Side-chain swaps in an antibody Fv designed against small ubiquitin-related modifier 1

Target, vertebrate small ubiquitin-related modifier 1 (SUMO1): MSDTETKPSSDGGEKKDGEYIKLKVIGQDNSEIHFKVKMTTHLKKLKESYSQRQGVPVNSLRFLFEGQRITDNLTPKELGMEDEDVIEVYQEQTGGCRND

Starting Fv: VH: QVQLVESGGGVVRPGRSLRLSCAASGFTLSDYAMNWVRQAPGKGLEWVAYIRARGFLKYYRDSVKGRFTISRDDSKNTLYLQMNSLRTEDTAVYYCARGMPLAGGGGSRRGPLEVWGLGTTVTVSS VL: DIVMTQSPLSLSVTPGEPASISCRSSQSVVRSNGITYLDWYLQKPGHSPQLLIYLASNRASGVPDRFSGSGSGTEYTLKISRVEAEDVGVYYCMQYKRSTSTFGQGTKLEIK

Co-folded model of the target and the binder:
Amino acid sequence: MSDTETKPSSDGGEKKDGEYIKLKVIGQDNSEIHFKVKMTTHLKKLKESYSQRQGVPVNSLRFLFEGQRITDNLTPKELGMEDEDVIEVYQEQTGGCRND
Amino acid sequence: QVQLVESGGGVVRPGRSLRLSCAASGFTLSDYAMNWVRQAPGKGLEWVAYIRARGFLKYYRDSVKGRFTISRDDSKNTLYLQMNSLRTEDTAVYYCARGMPLAGGGGSRRGPLEVWGLGTTVTVSS
Amino acid sequence: DIVMTQSPLSLSVTPGEPASISCRSSQSVVRSNGITYLDWYLQKPGHSPQLLIYLASNRASGVPDRFSGSGSGTEYTLKISRVEAEDVGVYYCMQYKRSTSTFGQGTKLEIK
Repeated sequence: MSDTETKPSSDGGEKKDGEYIKLKVIGQDNSEIHFKVKMTTHLKKLKESYSQRQGVPVNSLRFLFEGQRITDNLTPKELGMEDEDVIEVYQEQTGGCRND
Repeated sequence: QVQLVESGGGVVRPGRSLRLSCAASGFTLSDYAMNWVRQAPGKGLEWVAYIRARGFLKYYRDSVKGRFTISRDDSKNTLYLQMNSLRTEDTAVYYCARGMPLAGGGGSRRGPLEVWGLGTTVTVSS
Repeated sequence: DIVMTQSPLSLSVTPGEPASISCRSSQSVVRSNGITYLDWYLQKPGHSPQLLIYLASNRASGVPDRFSGSGSGTEYTLKISRVEAEDVGVYYCMQYKRSTSTFGQGTKLEIK
């Protein structure tokens, strides 16, 4: 599976299906990790890689793009993402009511 | 009536710190994205910082990143800008501004700056 | 950062005549969802800025219909069909397509 990778990003211009874009993943502590992903690749691996780097289970986190939860099968193309877009990461609420 | 009132400006020497406050009335501050915008004497507007509605996501212009911190205190309905390691080029009137909610939820998307405060003046000089 | 360039930087207009201010961006301010993240602001002398036009073409509440915004891609225009004395001030475009916002340098409008 051609997934998240560290690769040079392209500046400006339209992104085609097979091209990579850089996504910035920002946690509640303002930590920032960058990922390069294809426009058509499911974002599952990005979520797993981020969670592994943070030392937590992936299901303990929720990943949002402009308020929309990123489920494993969504792609950057389906979400309308572009180069330099930001994914926000929040803790899943445990033992109580969920609150968004 | 919706209102934003900044305070905390003053005259300080380079390298010092100031904390600006923006008191909000007529609305719940945490329901809106909030921004700081500054204007140097005789110059144009310059966006400084942003904080999302109901969350902690923050953005800064490059020239202040690492020196300035935007924050809010929901119990006081007040937005803050902590300005450390001040430089002469930080001299400006500082405005707080409320972002207009756009379609969609969550408040993560930046919005138009629909409500502005009166500004507070920061002067950094030797 | 996306650089915003306004022209002209200053103009003098006879009351009742039209005015046009342009704003060019170094990159498109339109996202793939078709939405244009560009606003126009007016700062009257001695006052805080106020929102005039948002998302390229929408008038903010209370803004007279003599103000209109248009444009696409990297080029945007604010038009005032008949300038009035109250329109004096400095006009700014601002983009907010991504994480940072940037203003144009401003256009000062004066009455002849």

The site on SUMO1 combined a strand surface, including Val86, Glu88 and Tyr90, with acidic loops carrying Glu66, Glu82 and Asp85. In the starting model, VH Arg52 packed against target Glu88, formed a salt bridge with it and hydrogen-bonded to Tyr90, while VH Leu57 rested on Val86 and Glu88. VH Arg109, VL Arg31 and VL Lys97 paired with target Glu66, Asp85 and Glu82, respectively, and VL Ser32 hydrogen-bonded to target Gly80 and Glu82.

All structures, and every judgement of whether a swap strengthened, weakened or maintained binding, came from computation rather than measurement. Each step was compared with the parent sequence, meaning the best design up to that point. Residues are numbered sequentially along each chain, not by an antibody convention.

Step 1, VL R31K, left predicted binding unchanged. Like the arginine in this CDR-L1 position, lysine formed a salt bridge with target Asp85, and it also paired with Glu66 and lay against Glu82. Elsewhere, VH Ser108 gained a hydrogen bond to target Glu88. Either cation appeared to suit this acidic patch, but the added contacts brought no advantage and the swap was not kept.

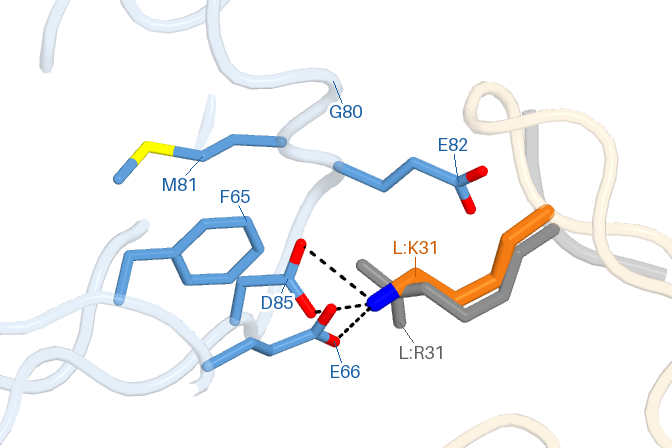
VL R31K, with the old side chain in gray, the new one in orange and target residues, including Glu66, Glu82 and Asp85, in blue. Each close-up shows one of several predicted models, with close polar atoms joined by dashes; a bond that most other predictions lack is treated as absent in the text.

Step 2 combined VH R54G, G107Y and S108V, and came out level with the parent sequence in the prediction. Position 54 in CDR-H2 had no stable contact before or after. In CDR-H3, Tyr107 settled against target Glu66 and Gly67, whereas Val108 gave up the serine's faint contacts with Glu66, Gly67 and Glu88. The effects may have been small or may have cancelled, and the parent sequence was retained.

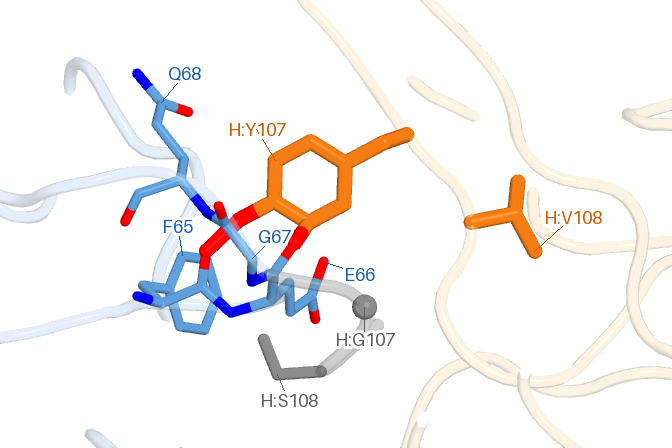
VH G107Y and S108V near target Glu66 and Gly67, with the old binder superimposed on the new pose.

In step 3, VH L57K, VH G105H and VL R31N together reduced predicted binding. The variant could not be placed reliably on the target, so its contacts were unknown. Lysine replaced the leucine that had covered target Val86 and Glu88, asparagine removed the charge facing Asp85, and histidine added bulk where glycine had skimmed Glu66 and Gly67. Any of these could have contributed.

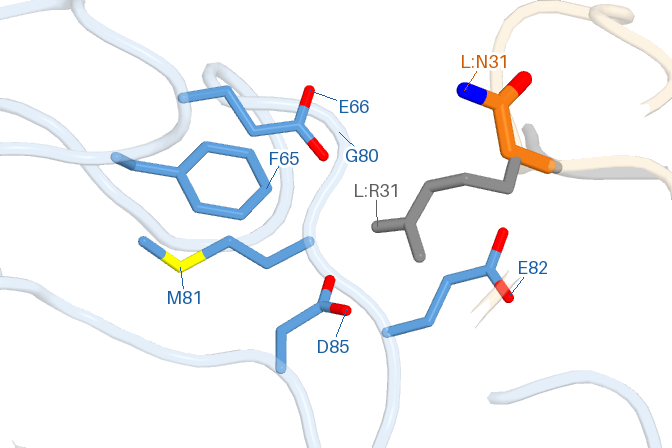
VL R31N near target Glu66, Glu82 and Asp85, with the variant superimposed on the earlier design's pose.

Step 4, VL K97N, came out behind in the prediction. This CDR-L3 lysine had formed a salt bridge with target Glu82, and no dependable binding arrangement emerged without it. Asparagine is shorter and neutral, so loss of the charge pair was the likely cause.

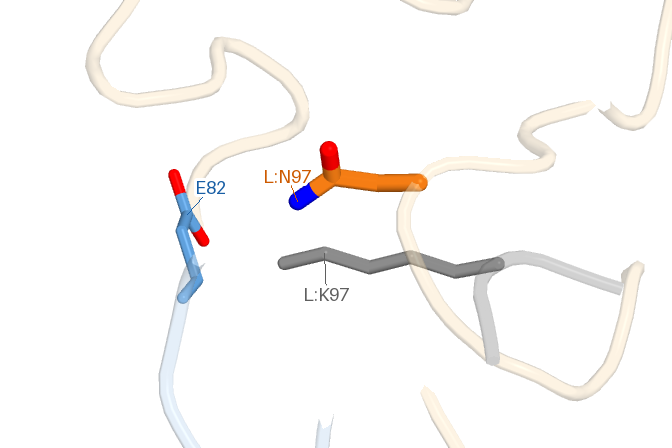
VL K97N beside target Glu82.

Predicted binding was unchanged by the neighbouring swap VL R98G in step 5. The arginine had only grazed target Glu82 and Asp83, and glycine made no lasting contact. VL Ser32 also lost its hydrogen bond to the target Gly80 backbone, suggesting that neither this bond nor the arginine was essential in that pose. The swap was not carried forward.

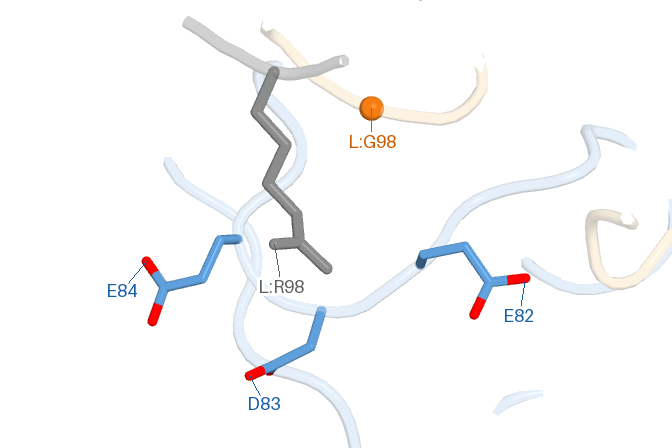
VL R98G with target Glu82, Asp83 and Glu84.

Step 6 introduced VH R109L in CDR-H3 and matched the parent sequence in the prediction. Leucine still leaned on target Glu66, as arginine had, but could not form the salt bridge, while VL Ser32 gained packing against target Glu82. The charge pair with Glu66 apparently mattered little, as is often true of salt bridges exposed to water. The parent sequence kept its arginine.

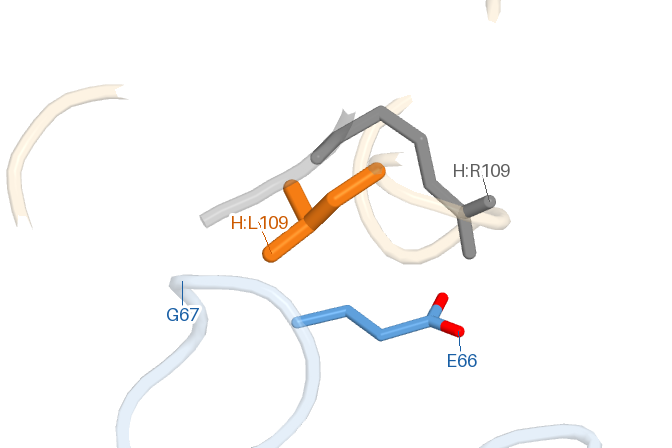
VH R109L with target Glu66 and Gly67.

With VL S32D in step 7, predicted binding was reduced. The serine had hydrogen-bonded to the target Gly80 backbone and, through its own backbone, to Glu82. The variant gave no trustworthy pose. Aspartate cannot replace a hydroxyl as a hydrogen-bond donor, and its negative charge was probably unwelcome beside target Glu82.

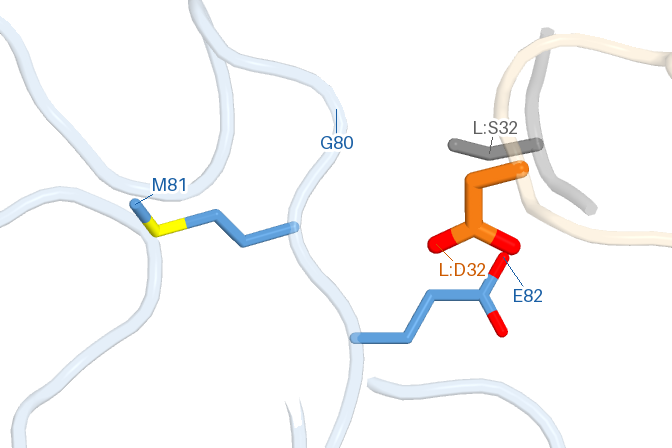
VL S32D near target Gly80, Met81 and Glu82, with the variant overlaid on the earlier design's pose.

Step 8, VL R31Y, fell behind the parent sequence in the prediction. Tyrosine could not reproduce the arginine's salt bridge with target Asp85, and the placement of the variant was uncertain. Since lysine had been tolerated here, positive charge seemed to matter more than a large side chain.

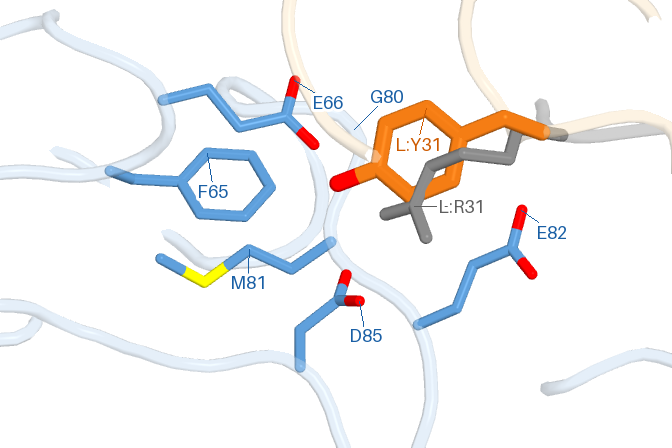
VL R31Y near target Glu66, Glu82 and Asp85, with the variant overlaid on the earlier design's pose.

Step 9 made the CDR-H3 swaps VH P101Q, G107Y and R109I, and predicted binding was unchanged. Neither residue at position 101 engaged the target. Ile109 lost the arginine's packing and salt bridge with target Glu66, while Tyr107 came to rest on that glutamate. This again suggested that the salt bridge was dispensable, although the tyrosine may have compensated. None of these swaps was kept.

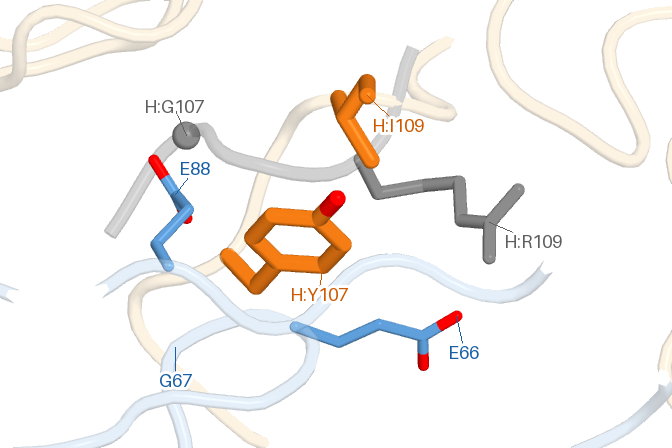
VH R109I and G107Y with target Glu66, Gly67 and Glu88.

Step 10, VH R52N, came out far ahead in the prediction and became the parent sequence. The CDR-H2 arginine's salt bridge with target Glu88 and hydrogen bond to Tyr90 disappeared, and asparagine instead hydrogen-bonded to Glu88 while staying packed against it. The Fv also shifted on the target. VH Arg54 now lay against Tyr90, VL Arg31 met Gly80, and VL Ser32 moved its hydrogen bond from the backbone of Gly80 to that of Lys77. The shorter side chain plausibly let both chains seat better, which would explain how giving up a salt bridge could help.

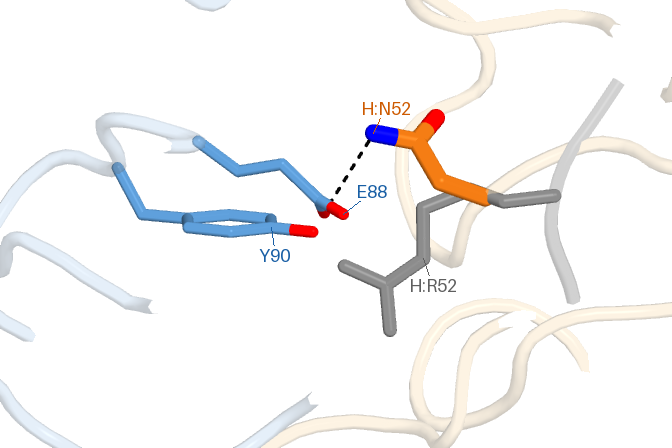
VH R52N with target Glu88 and Tyr90.

In step 11, VH G105N, VH S108V and VL V30L together improved predicted binding, and all three entered the parent sequence. Neither VH position held a stable target contact before or after, and VL Leu30 merely brushed target Glu82, which valine had not. The contacts did not explain the gain, and no single swap could be credited.

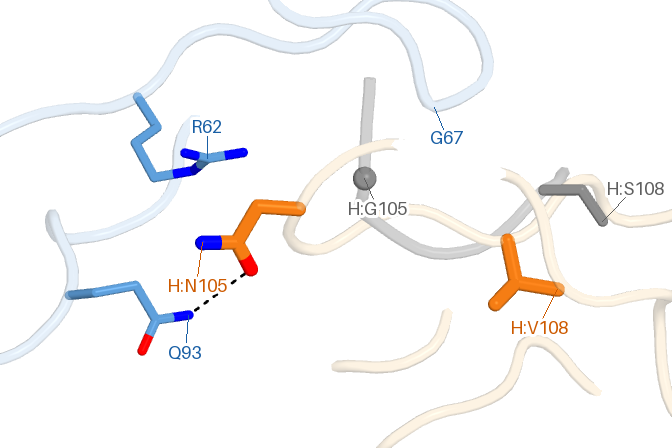
VH G105N and S108V with target Arg62, Gly67 and Gln93.

Step 12, VH G106P, reduced predicted binding. Glycine had made glancing contact with target Arg62 and Leu64, and proline made none that persisted. So little contact was lost that a backbone effect seemed more likely, since proline forbids many of the loop conformations open to glycine.

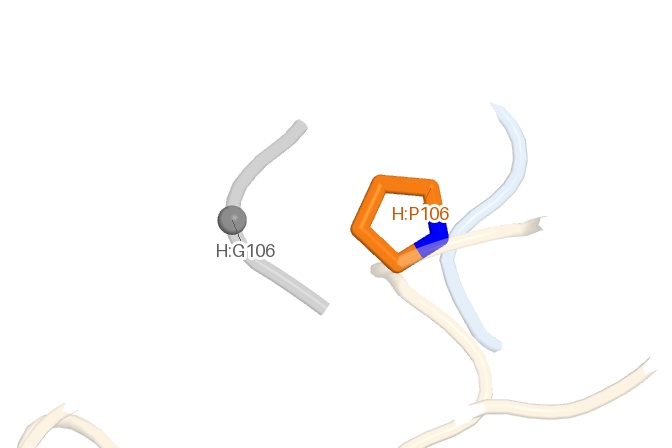
VH G106P, with the old binder superimposed on the new pose and no target residue near enough to draw.

VH R110N, in step 13, came out far behind in the prediction. The arginine had been only marginally in touch with target Glu66, and asparagine had no steady partner. The larger changes lay elsewhere. VL Arg31 lost its packing on target Gly80 and a hydrogen bond to that residue's backbone, VL Ser32 returned from target Lys77 to Gly80 and Glu82, and VH Arg109 formed a salt bridge with target Glu66. This resembled the starting interface, suggesting that VH Arg110 indirectly supported the shifted arrangement.

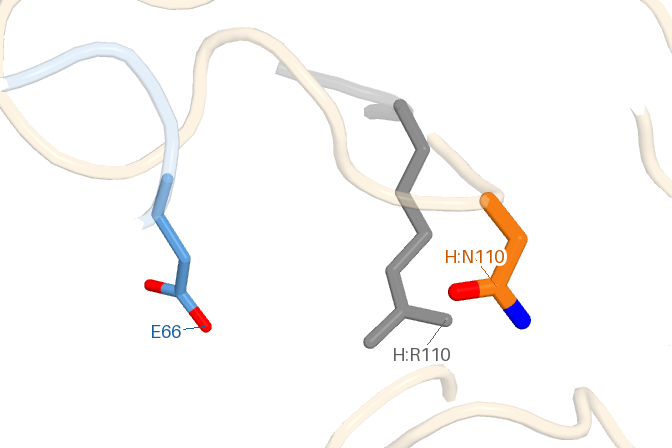
VH R110N beside target Glu66.

Step 14 combined VH G104L, VH G106Y and VL S32Y, and predicted binding was reduced. The CDR-H3 contacts stayed faint, moving from target Gly67 to Arg62 and Arg69 at position 104, and from Arg62 and Leu64 to Gly67 and Gln68 at position 106. VL Tyr32 only skimmed target Lys77 and Gly80, without the serine's hydrogen bond to the Lys77 backbone, and VL Asn33 came away from Gly80. Crowding in CDR-L1 and the loss of flexible glycines were both plausible causes, but could not be separated.

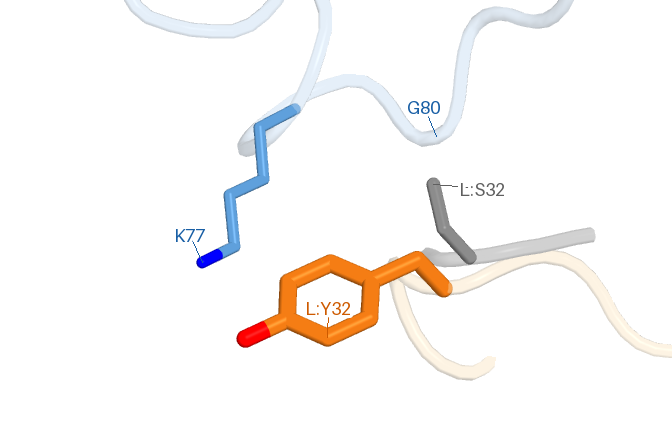
VL S32Y with target Lys77 and Gly80.

In step 15, VL R31S greatly reduced predicted binding. The arginine had formed a salt bridge with target Asp85, packed against Gly80 and hydrogen-bonded to its backbone. Serine kept none of this, the pose moved, and VL Ser32 lost its bond to the target Lys77 backbone. Together with the lysine, asparagine and tyrosine variants, this pointed to a need for a long, positively charged side chain.

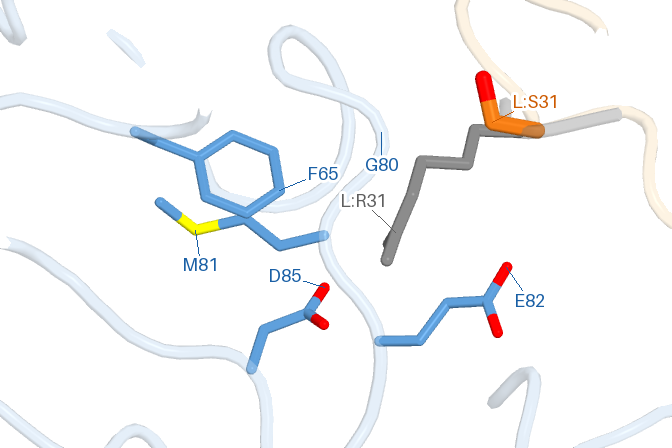
VL R31S with target Gly80, Glu82 and Asp85.

The best design overall was that of step 11, carrying VH R52N, G105N and S108V and VL V30L. It came out far ahead of the starting Fv in the prediction, and its interface was modelled with moderate confidence.

Final Fv: VH: QVQLVESGGGVVRPGRSLRLSCAASGFTLSDYAMNWVRQAPGKGLEWVAYINARGFLKYYRDSVKGRFTISRDDSKNTLYLQMNSLRTEDTAVYYCARGMPLAGNGGVRRGPLEVWGLGTTVTVSS VL: DIVMTQSPLSLSVTPGEPASISCRSSQSVLRSNGITYLDWYLQKPGHSPQLLIYLASNRASGVPDRFSGSGSGTEYTLKISRVEAEDVGVYYCMQYKRSTSTFGQGTKLEIK

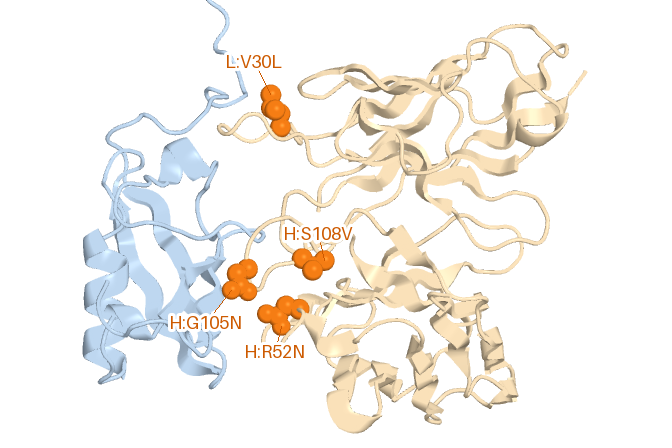
The final complex, with SUMO1 in pale blue, the Fv in pale orange and the side chains that differ from the start as orange spheres.

On the SUMO1 strands, the predictions favored a compact polar residue at VH 52, where asparagine hydrogen-bonded to target Glu88, surrounded by larger packing side chains. In the final model, VH Phe56 covered target Ile26, Gly27, Gln28, Glu88 and Tyr90, VH Leu57 lay on Val86 and Glu88, and VH Arg54 lay on Tyr90, while VH Leu102 met the loop at Gly67. None of these packing residues was tested alone.

Along the target stretch from Lys77 to Asp85, the predictions favored long cations for the carboxylates and small polar groups for the backbone. That meant arginine or lysine at VL 31 for Asp85, lysine at VL 97 for Glu82 and serine at VL 32 for the Lys77 backbone. In the final model, VL Arg98 also paired with target Glu82, and VL Asn33 hydrogen-bonded to the Leu79 backbone. The predictions disfavored neutral replacements at VL 31 or 97, an acidic and possibly a bulky residue at VL 32, proline at VH 106 and asparagine in place of VH Arg110, whereas a salt bridge to target Glu66 appeared optional.